# Fitting a minibinder to a flavodoxin domain

A lone tryptophan sits on a helix at one end of the binding site on this target, a flavodoxin domain-containing protein from Eubacteriales. Its partner is a 71-residue minibinder with four helices. Every structure and every shift in binding here comes from computation, not measurement.

Target sequence: MSKKIAVIYKTKYGSTKKYAGWIALKLDADLYEISDIRSKHLDEYETIIFGGGIYKGKINGLNFIDQNYNKIKDKNIYIFSVGMESISENRKESLIKNNFKNIEEKNVGFYNFKGGLDYSSLSFIDKIMMKALKSMIDKKTKSDLTEDDKVVLRGFEEKIDLTDKKSIKELIDKISVYKSANDN

Starting binder sequence: GPLSPEELVDALADAAEAGDDERVAEVTALIGANPDAIEELAFEVSFPVPASSFGDEDLPPEVRDLIERMR

Predicted starting complex, target first:
């Protein structure tokens, strides 16, 4: 593999790190936690893949890519988010609007992966927010519960891991086709 | 004026940080009355599996080995 690929991740919780590792293994890419890479290091990569967990409507660490976007916009840029909730098209638009200031959506690949939930390991503030969400779900009738609601309720009783290595396949395939075409 | 869904969720987090249980209850009720705010709260707490489940020891072996080689 002569073309350089970087996978950069920022995670509050470990699921983003897991996806970043799987992607880096499949692509024979260099792997960085965001604190270990500087903007100057981006110059040597033709493909930059960034992943962050969703927290408070933000993709953790995405500012690093956004602030450097004008310098790197001619590279192949892919962004993935990791969260508990399935991302609807409307939610994806909201996430992009709130997180992409300089980044042009049409010029980047954007993917969403599921992580998981474990209430007992959350920070104090996150526990309070999860309890508030639970109180609202508890008011629903059984027929009104969504699959995400059920995951939240289960997360109070057990660790839930929704990570799925197969979820990265579309991203891997997209990059592999592009990389093969440009190598020739 | 009325708070947006995002402002309500921020207010909940702020009240929680302050230890203001009465404000937590008040903001929770306001969120619960607004379907868009409920969805925003759900989105805000959408987390990957916690770090205790995915420390370096708990990563798939191939991922753990890769990360160790990169350090």
């Amino acid at each position: 593999m002569s073309k350089k690929i970087a996978v950069i991740y920022k995670t509050k919780y470990g699921s983003t790190k897991k996806y970043a590792g799987w992607i880096a293994l499949k692509l024979d890419a260099d792997l960085y936690e965001i604190s270990d890479i500087r903007s100057k290091h981006l110059d040597e990569y033709e493909t930059i893949i960034f992943g962050g967990g969703i927290y408070k409507g933000k993709i953790n660490g995405l500012n690093f890519i956004d602030q450097n976007y004008n310098k790197i916009k001619d590279k192949n840029i892919y962004i993935f988010s990791v969260g508990m909730e399935s991302i609807s098209e409307n939610r994806k638009e909201s996430l992009i609007k709130n997180n992409f200031k300089n980044i042009e959506e049409k010029n980047v690949g954007f993917y969403n992966f599921k992580g998981g939930l474990d209430y007992s390991s959350l920070s104090f503030i996150d526990k309070i927010m999860m309890k508030a969400l639970k109180s609202m779900i508890d008011k629903k009738t059984k027929s009104d519960l969504t699959e995400d609601d059920k995951v939240v309720l289960r997360g109070f009783e057990e660790k839930i891991d929704l990570t799925d290595k197969k979820s990265i396949k579309e991203l891997i395939d997209k990059i592999s086709v592009y990389k093969s075409a440009n190598d020739n | 004026g009325p708070l947006s869904p995002e402002e309500l969720v921020d207010a909940l987090a702020d009240a929680a940080e302050a230890g203001d249980d009465e404000r937590v209850a008040e903001v929770t009720a306001l969120i619960g009355a607004n379907p868009d705010a409920i969805e925003e709260l759900a989105f805000e707490v959408s987390f990957p599996v916690p770090a205790s489940s995915f420390g370096d020891e708990d990563l798939p072996p191939e991922v753990r080995d890769l990360i160790e080689r990169m350090r």

Each mutant is made from, and compared with, the best design so far, called the incumbent.

## 1. E40H

Is E40H a neutral change as far as binding goes? No, it is predicted to be detrimental. In the binder's third helix, E40 forms a salt bridge with target R91. The mutant has no reliably modelled pose, but a mostly uncharged histidine is probably a poorer partner for arginine. E40 stays.

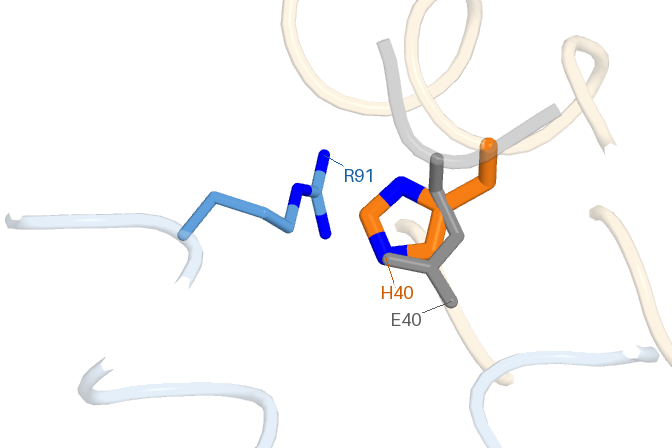
E40H beside target R91, with the mutant overlaid on the earlier pose, the old side chain gray, the new one orange and the target's residues blue. The close-ups each come from a single predicted structure, whose polar contacts are dashed; the discussion ignores those that don't recur across predictions.

## 2. E44I

What does E44I do to binding? Nothing notable; predicted binding holds about steady. E44, in binder helix 3, hydrogen-bonds to the backbone of target K56 and G57. Isoleucine gives up these bonds but still rests against K56. Among other shifts, binder D58 gains a salt bridge to target K159, so the bonds may be either dispensable or compensated for. The incumbent stands.

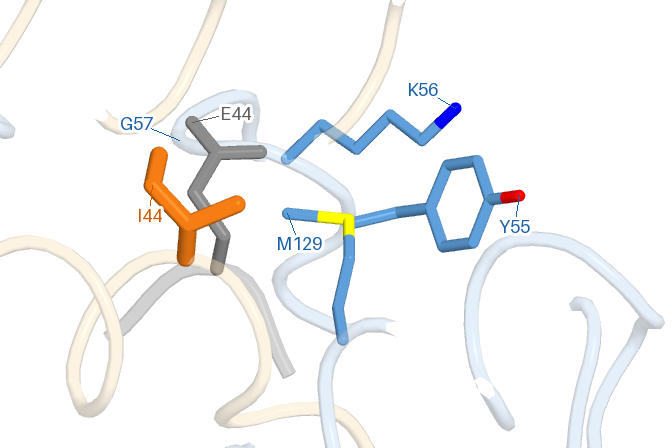
E44I with target Y55, K56, G57 and M129.

## 3. A51Q

Which direction does binding move with A51Q? Downward, the prediction says. A51, in binder helix 3, only grazes target K12, Y13 and G14, and glutamine merely brushes Y13 and S121. Binder P48 and F54 even gain packing, so the contacts do not explain the decline. A51 is kept.

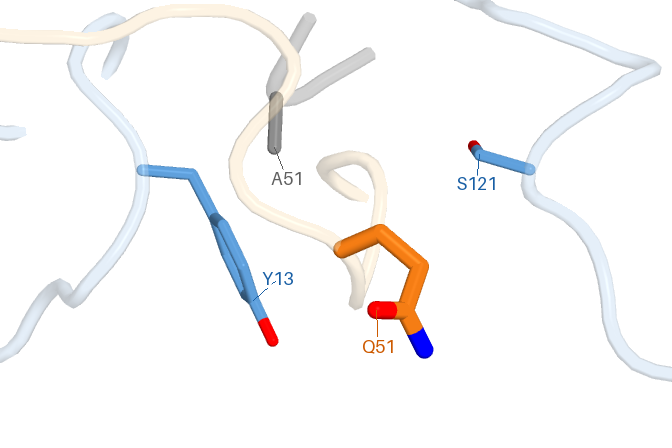
A51Q near target Y13 and S121, with the old binder overlaid on the new pose.

## 4. P60V

Could P60V boost the binder's affinity for the target? No, it is expected to reduce binding sharply. P60, in the loop before binder helix 4, lies against target K18 and the tryptophan, W22. The mutant cannot be placed with confidence. Valine is also nonpolar, so the loss may lie in proline's ring shape or its stiffening of the loop. P60 remains.

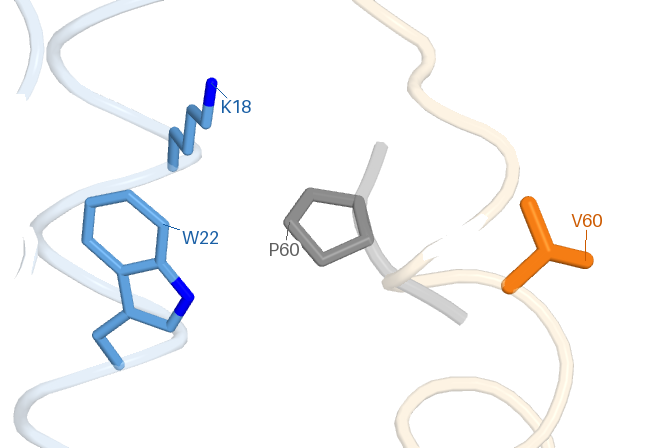
P60V overlaid on the earlier pose, beside target K18 and W22.

## 5. L66T

Is L66T neutral for binding? Yes, it is predicted to be roughly neutral. L66, in binder helix 4, packs against target A24, L25 and L31, whereas the smaller threonine hardly reaches L25 and L31. Close packing here seems to add little. The incumbent is unchanged.

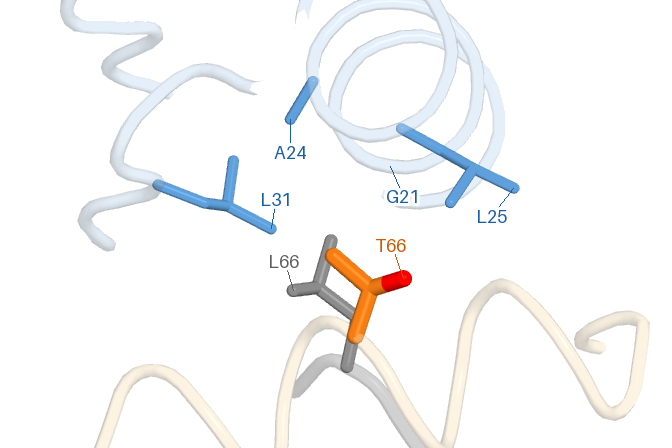
L66T with target G21, A24, L25 and L31.

## 6. E62N

What does E62N do to binding? It greatly weakens predicted binding. E62, in binder helix 4, leans on target L25 and forms a salt bridge with K165. Asparagine is shorter and uncharged, so it may lose both, though the mutant's pose is too uncertain to tell. E62 stays.

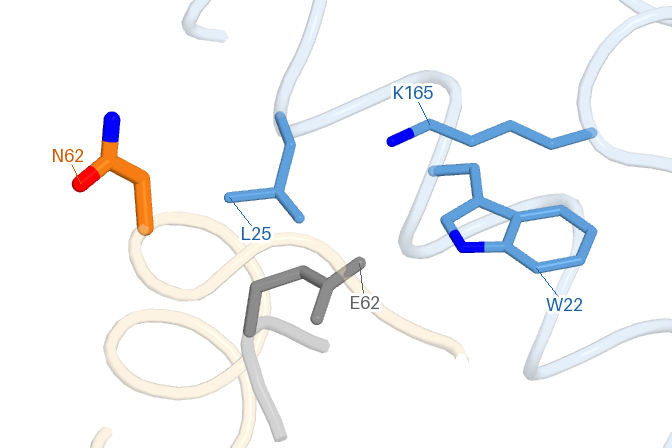
E62N overlaid on the earlier pose, with target W22, L25 and K165.

## 7. F47H

Which direction does binding move with F47H? Upward, by prediction. F47, in binder helix 3, sits among target Y13, Y55, L122 and D126, with a backbone hydrogen bond to G116. Histidine occupies a different spot, against target I54, G83 and I87.

Other contacts shift too: binder P50 trades target D118 for L122, binder F54 trades target K18 for K159, and binder D58 forms a salt bridge with K159. The smaller, more polar ring may let this stretch settle into a better fit. The mutant becomes the incumbent.

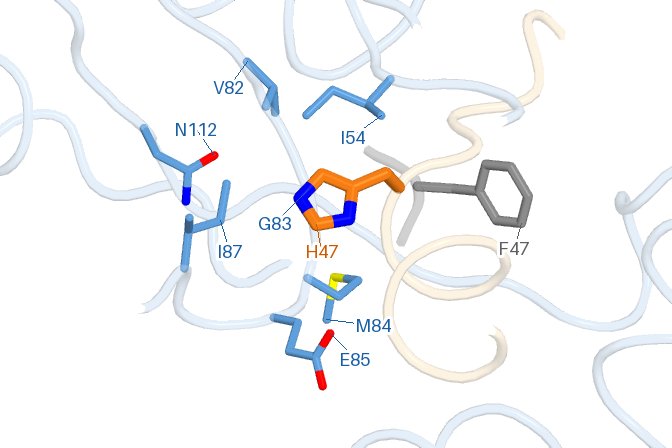
F47H among target I54, V82, G83, M84, E85 and I87.

## 8. E44D

Could E44D boost affinity? No, computed binding falls steeply. The incumbent's E44 hydrogen-bonds to the backbone of target K56 and touches K56 and M129. Aspartate keeps only the packing against K56. Isoleucine lost the hydrogen bond harmlessly in the earlier design, so that loss is not a sufficient explanation. A charge held closer to the binder's backbone may be poorly accommodated. E44 is retained.

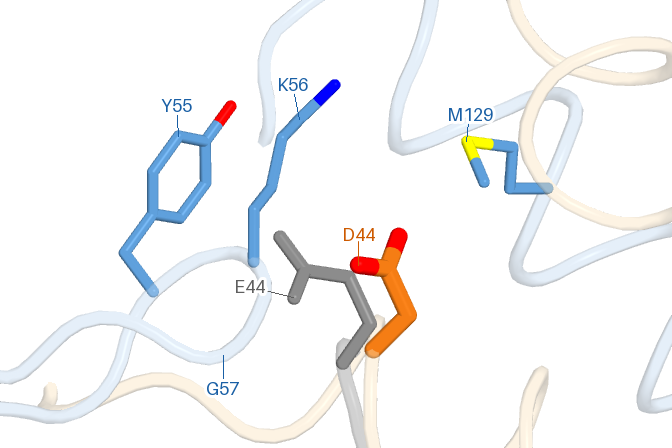
E44D with target Y55, K56, G57 and M129.

## 9. L66R

Is L66R a neutral change for binding? No, it is predicted to be highly detrimental. Binder L66 touches target L25 and L31. Arginine keeps L25, leaves L31, and adds a salt bridge to D28 and a hydrogen bond to the backbone of A29. Since threonine was tolerated, the likelier cost is a long, charged side chain on a nonpolar patch, rather than lost packing. The change is dropped.

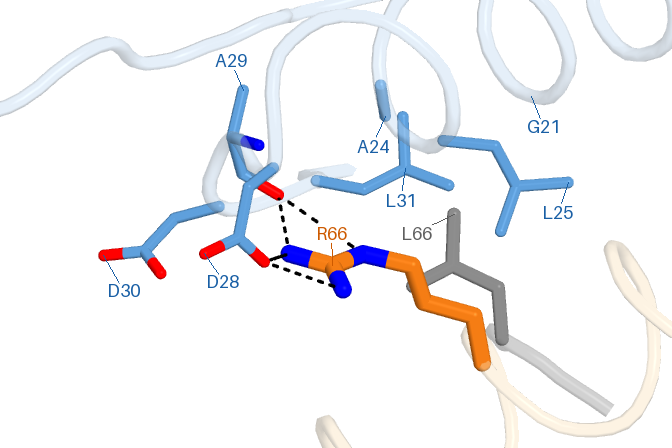
L66R with target L25, D28, A29 and L31.

## 10. E44A

What does E44A do to binding? Very little; modelled binding stays about level. Alanine still touches target K56 but loses glutamate's hydrogen bond and its contact with M129, while binder S53 gains a hydrogen bond to target D118. This supports the idea that aspartate brings a penalty of its own. The incumbent keeps E44.

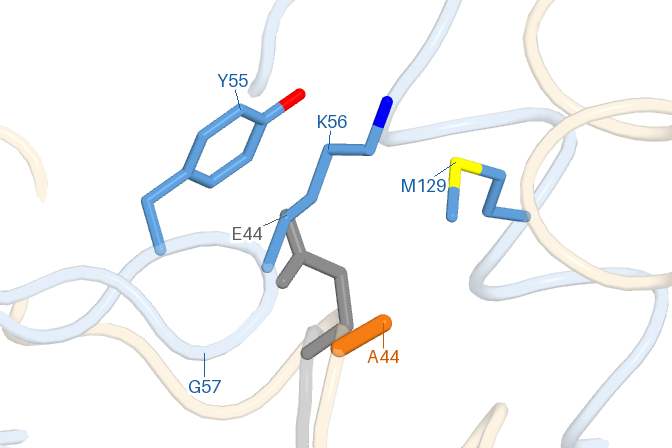
E44A with target Y55, K56, G57 and M129.

## 11. M70R

Which direction does binding move with M70R? Far downward, according to the prediction. M70, in binder helix 4, rests on target D30 and L31. No trustworthy pose emerges for the mutant, but charged arginine plausibly suits L31 less well than nonpolar methionine does, despite the acid next door. M70 stays.

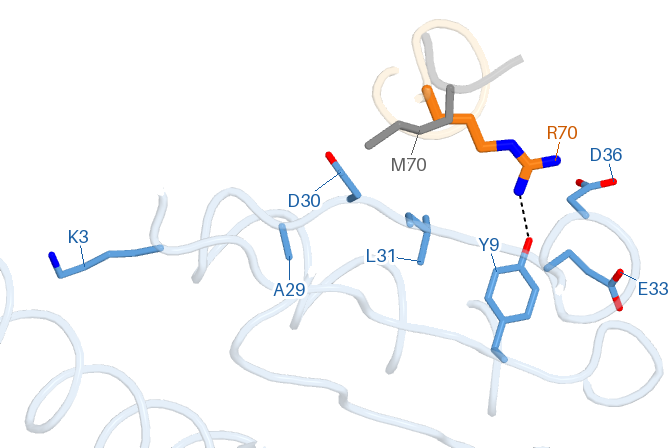
M70R with target K3, Y9, D30, L31, E33 and D36.

## 12. P48R

Could P48R boost affinity? Yes, it is predicted to strengthen binding. P48, in binder helix 3, now only skims target I54 and G116. Arginine lies along target Y55, D126 and M129 and forms a salt bridge with D126, so both its hydrocarbon stem and its charged tip appear well matched. In binder helix 1, D10 and D14 also engage target K56, although binder L41, E44 and P50 lose some packing. This is the new incumbent, carrying F47H and P48R.

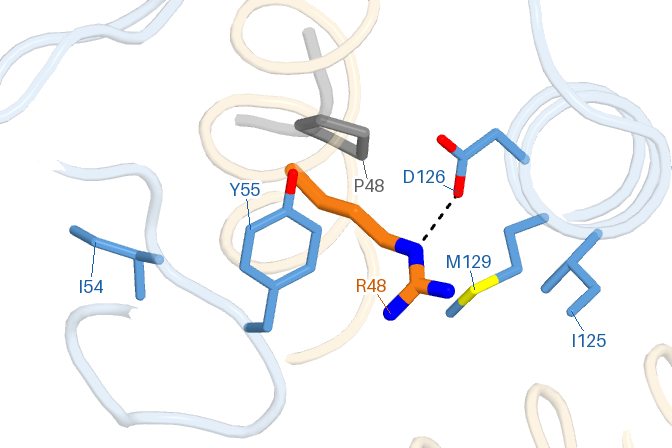
P48R with target I54, Y55, I125, D126 and M129.

## 13. A42V

Is A42V neutral as far as binding goes? No, it lowers predicted binding. A42, in binder helix 3, sits against target L133, and so does valine. The contacts show no cause, but valine branches next to the backbone, which generally suits helices less well than alanine does. A42 remains.

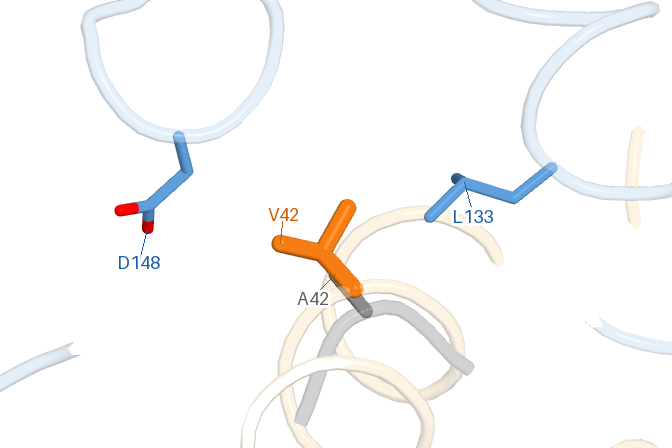
A42V with target L133 and D148.

## 14. A42I

What does A42I do to binding? It weakens modelled binding. Where alanine nestles against target L133, isoleucine makes only glancing contact with L133 and E85. Like valine, it adds bulk and branching near the backbone, and either could unsettle the fit. The incumbent stands.

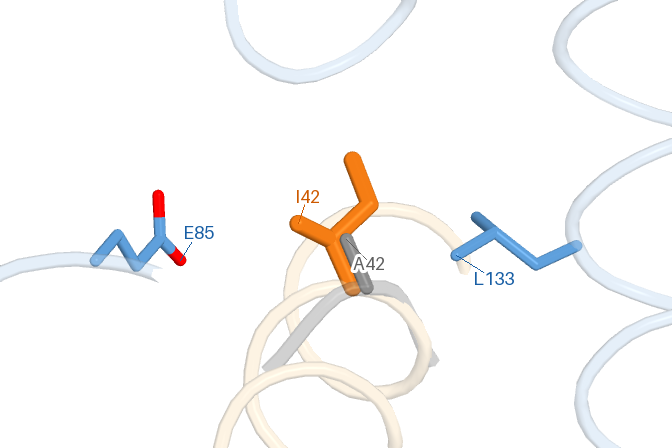
A42I with target E85 and L133.

## 15. R48A

Which direction does binding move with R48A? Predicted binding goes down. Alanine loses the packing against target Y55 and M129 and the salt bridge to D126, which it scarcely reaches. This suggests that P48R helps through arginine's own contacts, beyond simply removing a proline. R48 is kept.

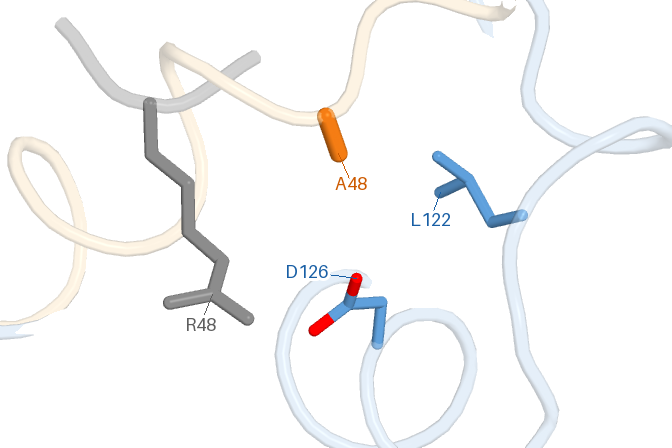
R48A near target L122 and D126, with the old binder overlaid on the new pose.

## 16. P50A

Could P50A boost affinity? Yes, binding is expected to improve. P50, in binder helix 3, now lies against target G83 and M84; alanine keeps these and adds V82. Binder F43 and S46 gain hydrogen bonds to target E85, and S46 also to M84, while binder H47 lets go of E85. Removing proline's rigid ring may let the neighboring residues align better with this target loop. The mutant becomes the incumbent.

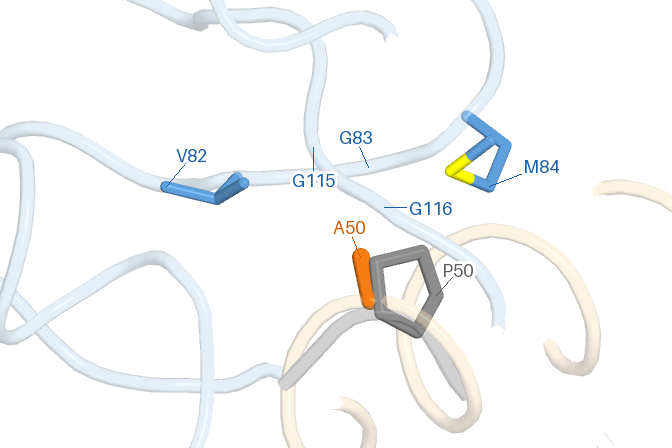
P50A with target V82, G83, M84, G115 and G116.

## The resulting design

The best design overall combines F47H, P48R and P50A. It is predicted to bind far better than the starting binder, and its interface is modelled with confidence.

Final binder sequence: GPLSPEELVDALADAAEAGDDERVAEVTALIGANPDAIEELAFEVSHRVAASSFGDEDLPPEVRDLIERMR

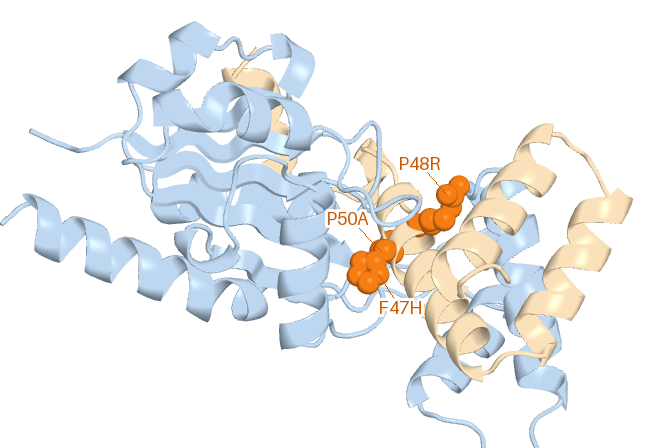
The whole final complex, with the target pale blue, the binder pale orange and the changed side chains H47, R48 and A50 as orange spheres.

## What this target wants

The predictions favor a binder whose third helix carries the center of the interface. There they prefer histidine over phenylalanine at binder position 47, against target I54, G83 and I87; arginine at 48, reaching target Y55 and D126; and alanine over proline at 50, against target V82 to M84. They also favor glutamate at binder position 40, opposite target R91, and small alanines at binder positions 42 and 51. Helices 1 and 2 cover target I125, I128, M129, A132 and M136, though no mutant tests them.

Around target W22 and beyond, the predictions favor keeping binder P60 against the tryptophan, acidic E62 beside it and nonpolar M70 on target L31.

Binder position 44 tolerates isoleucine or alanine, and 66 tolerates threonine. The changes to avoid most, on predicted binding, are aspartate at 44, valine at 60, asparagine at 62 and arginine at 66 or 70. Histidine at 40, valine or isoleucine at 42, alanine at 48 and glutamine at 51 are also disfavored.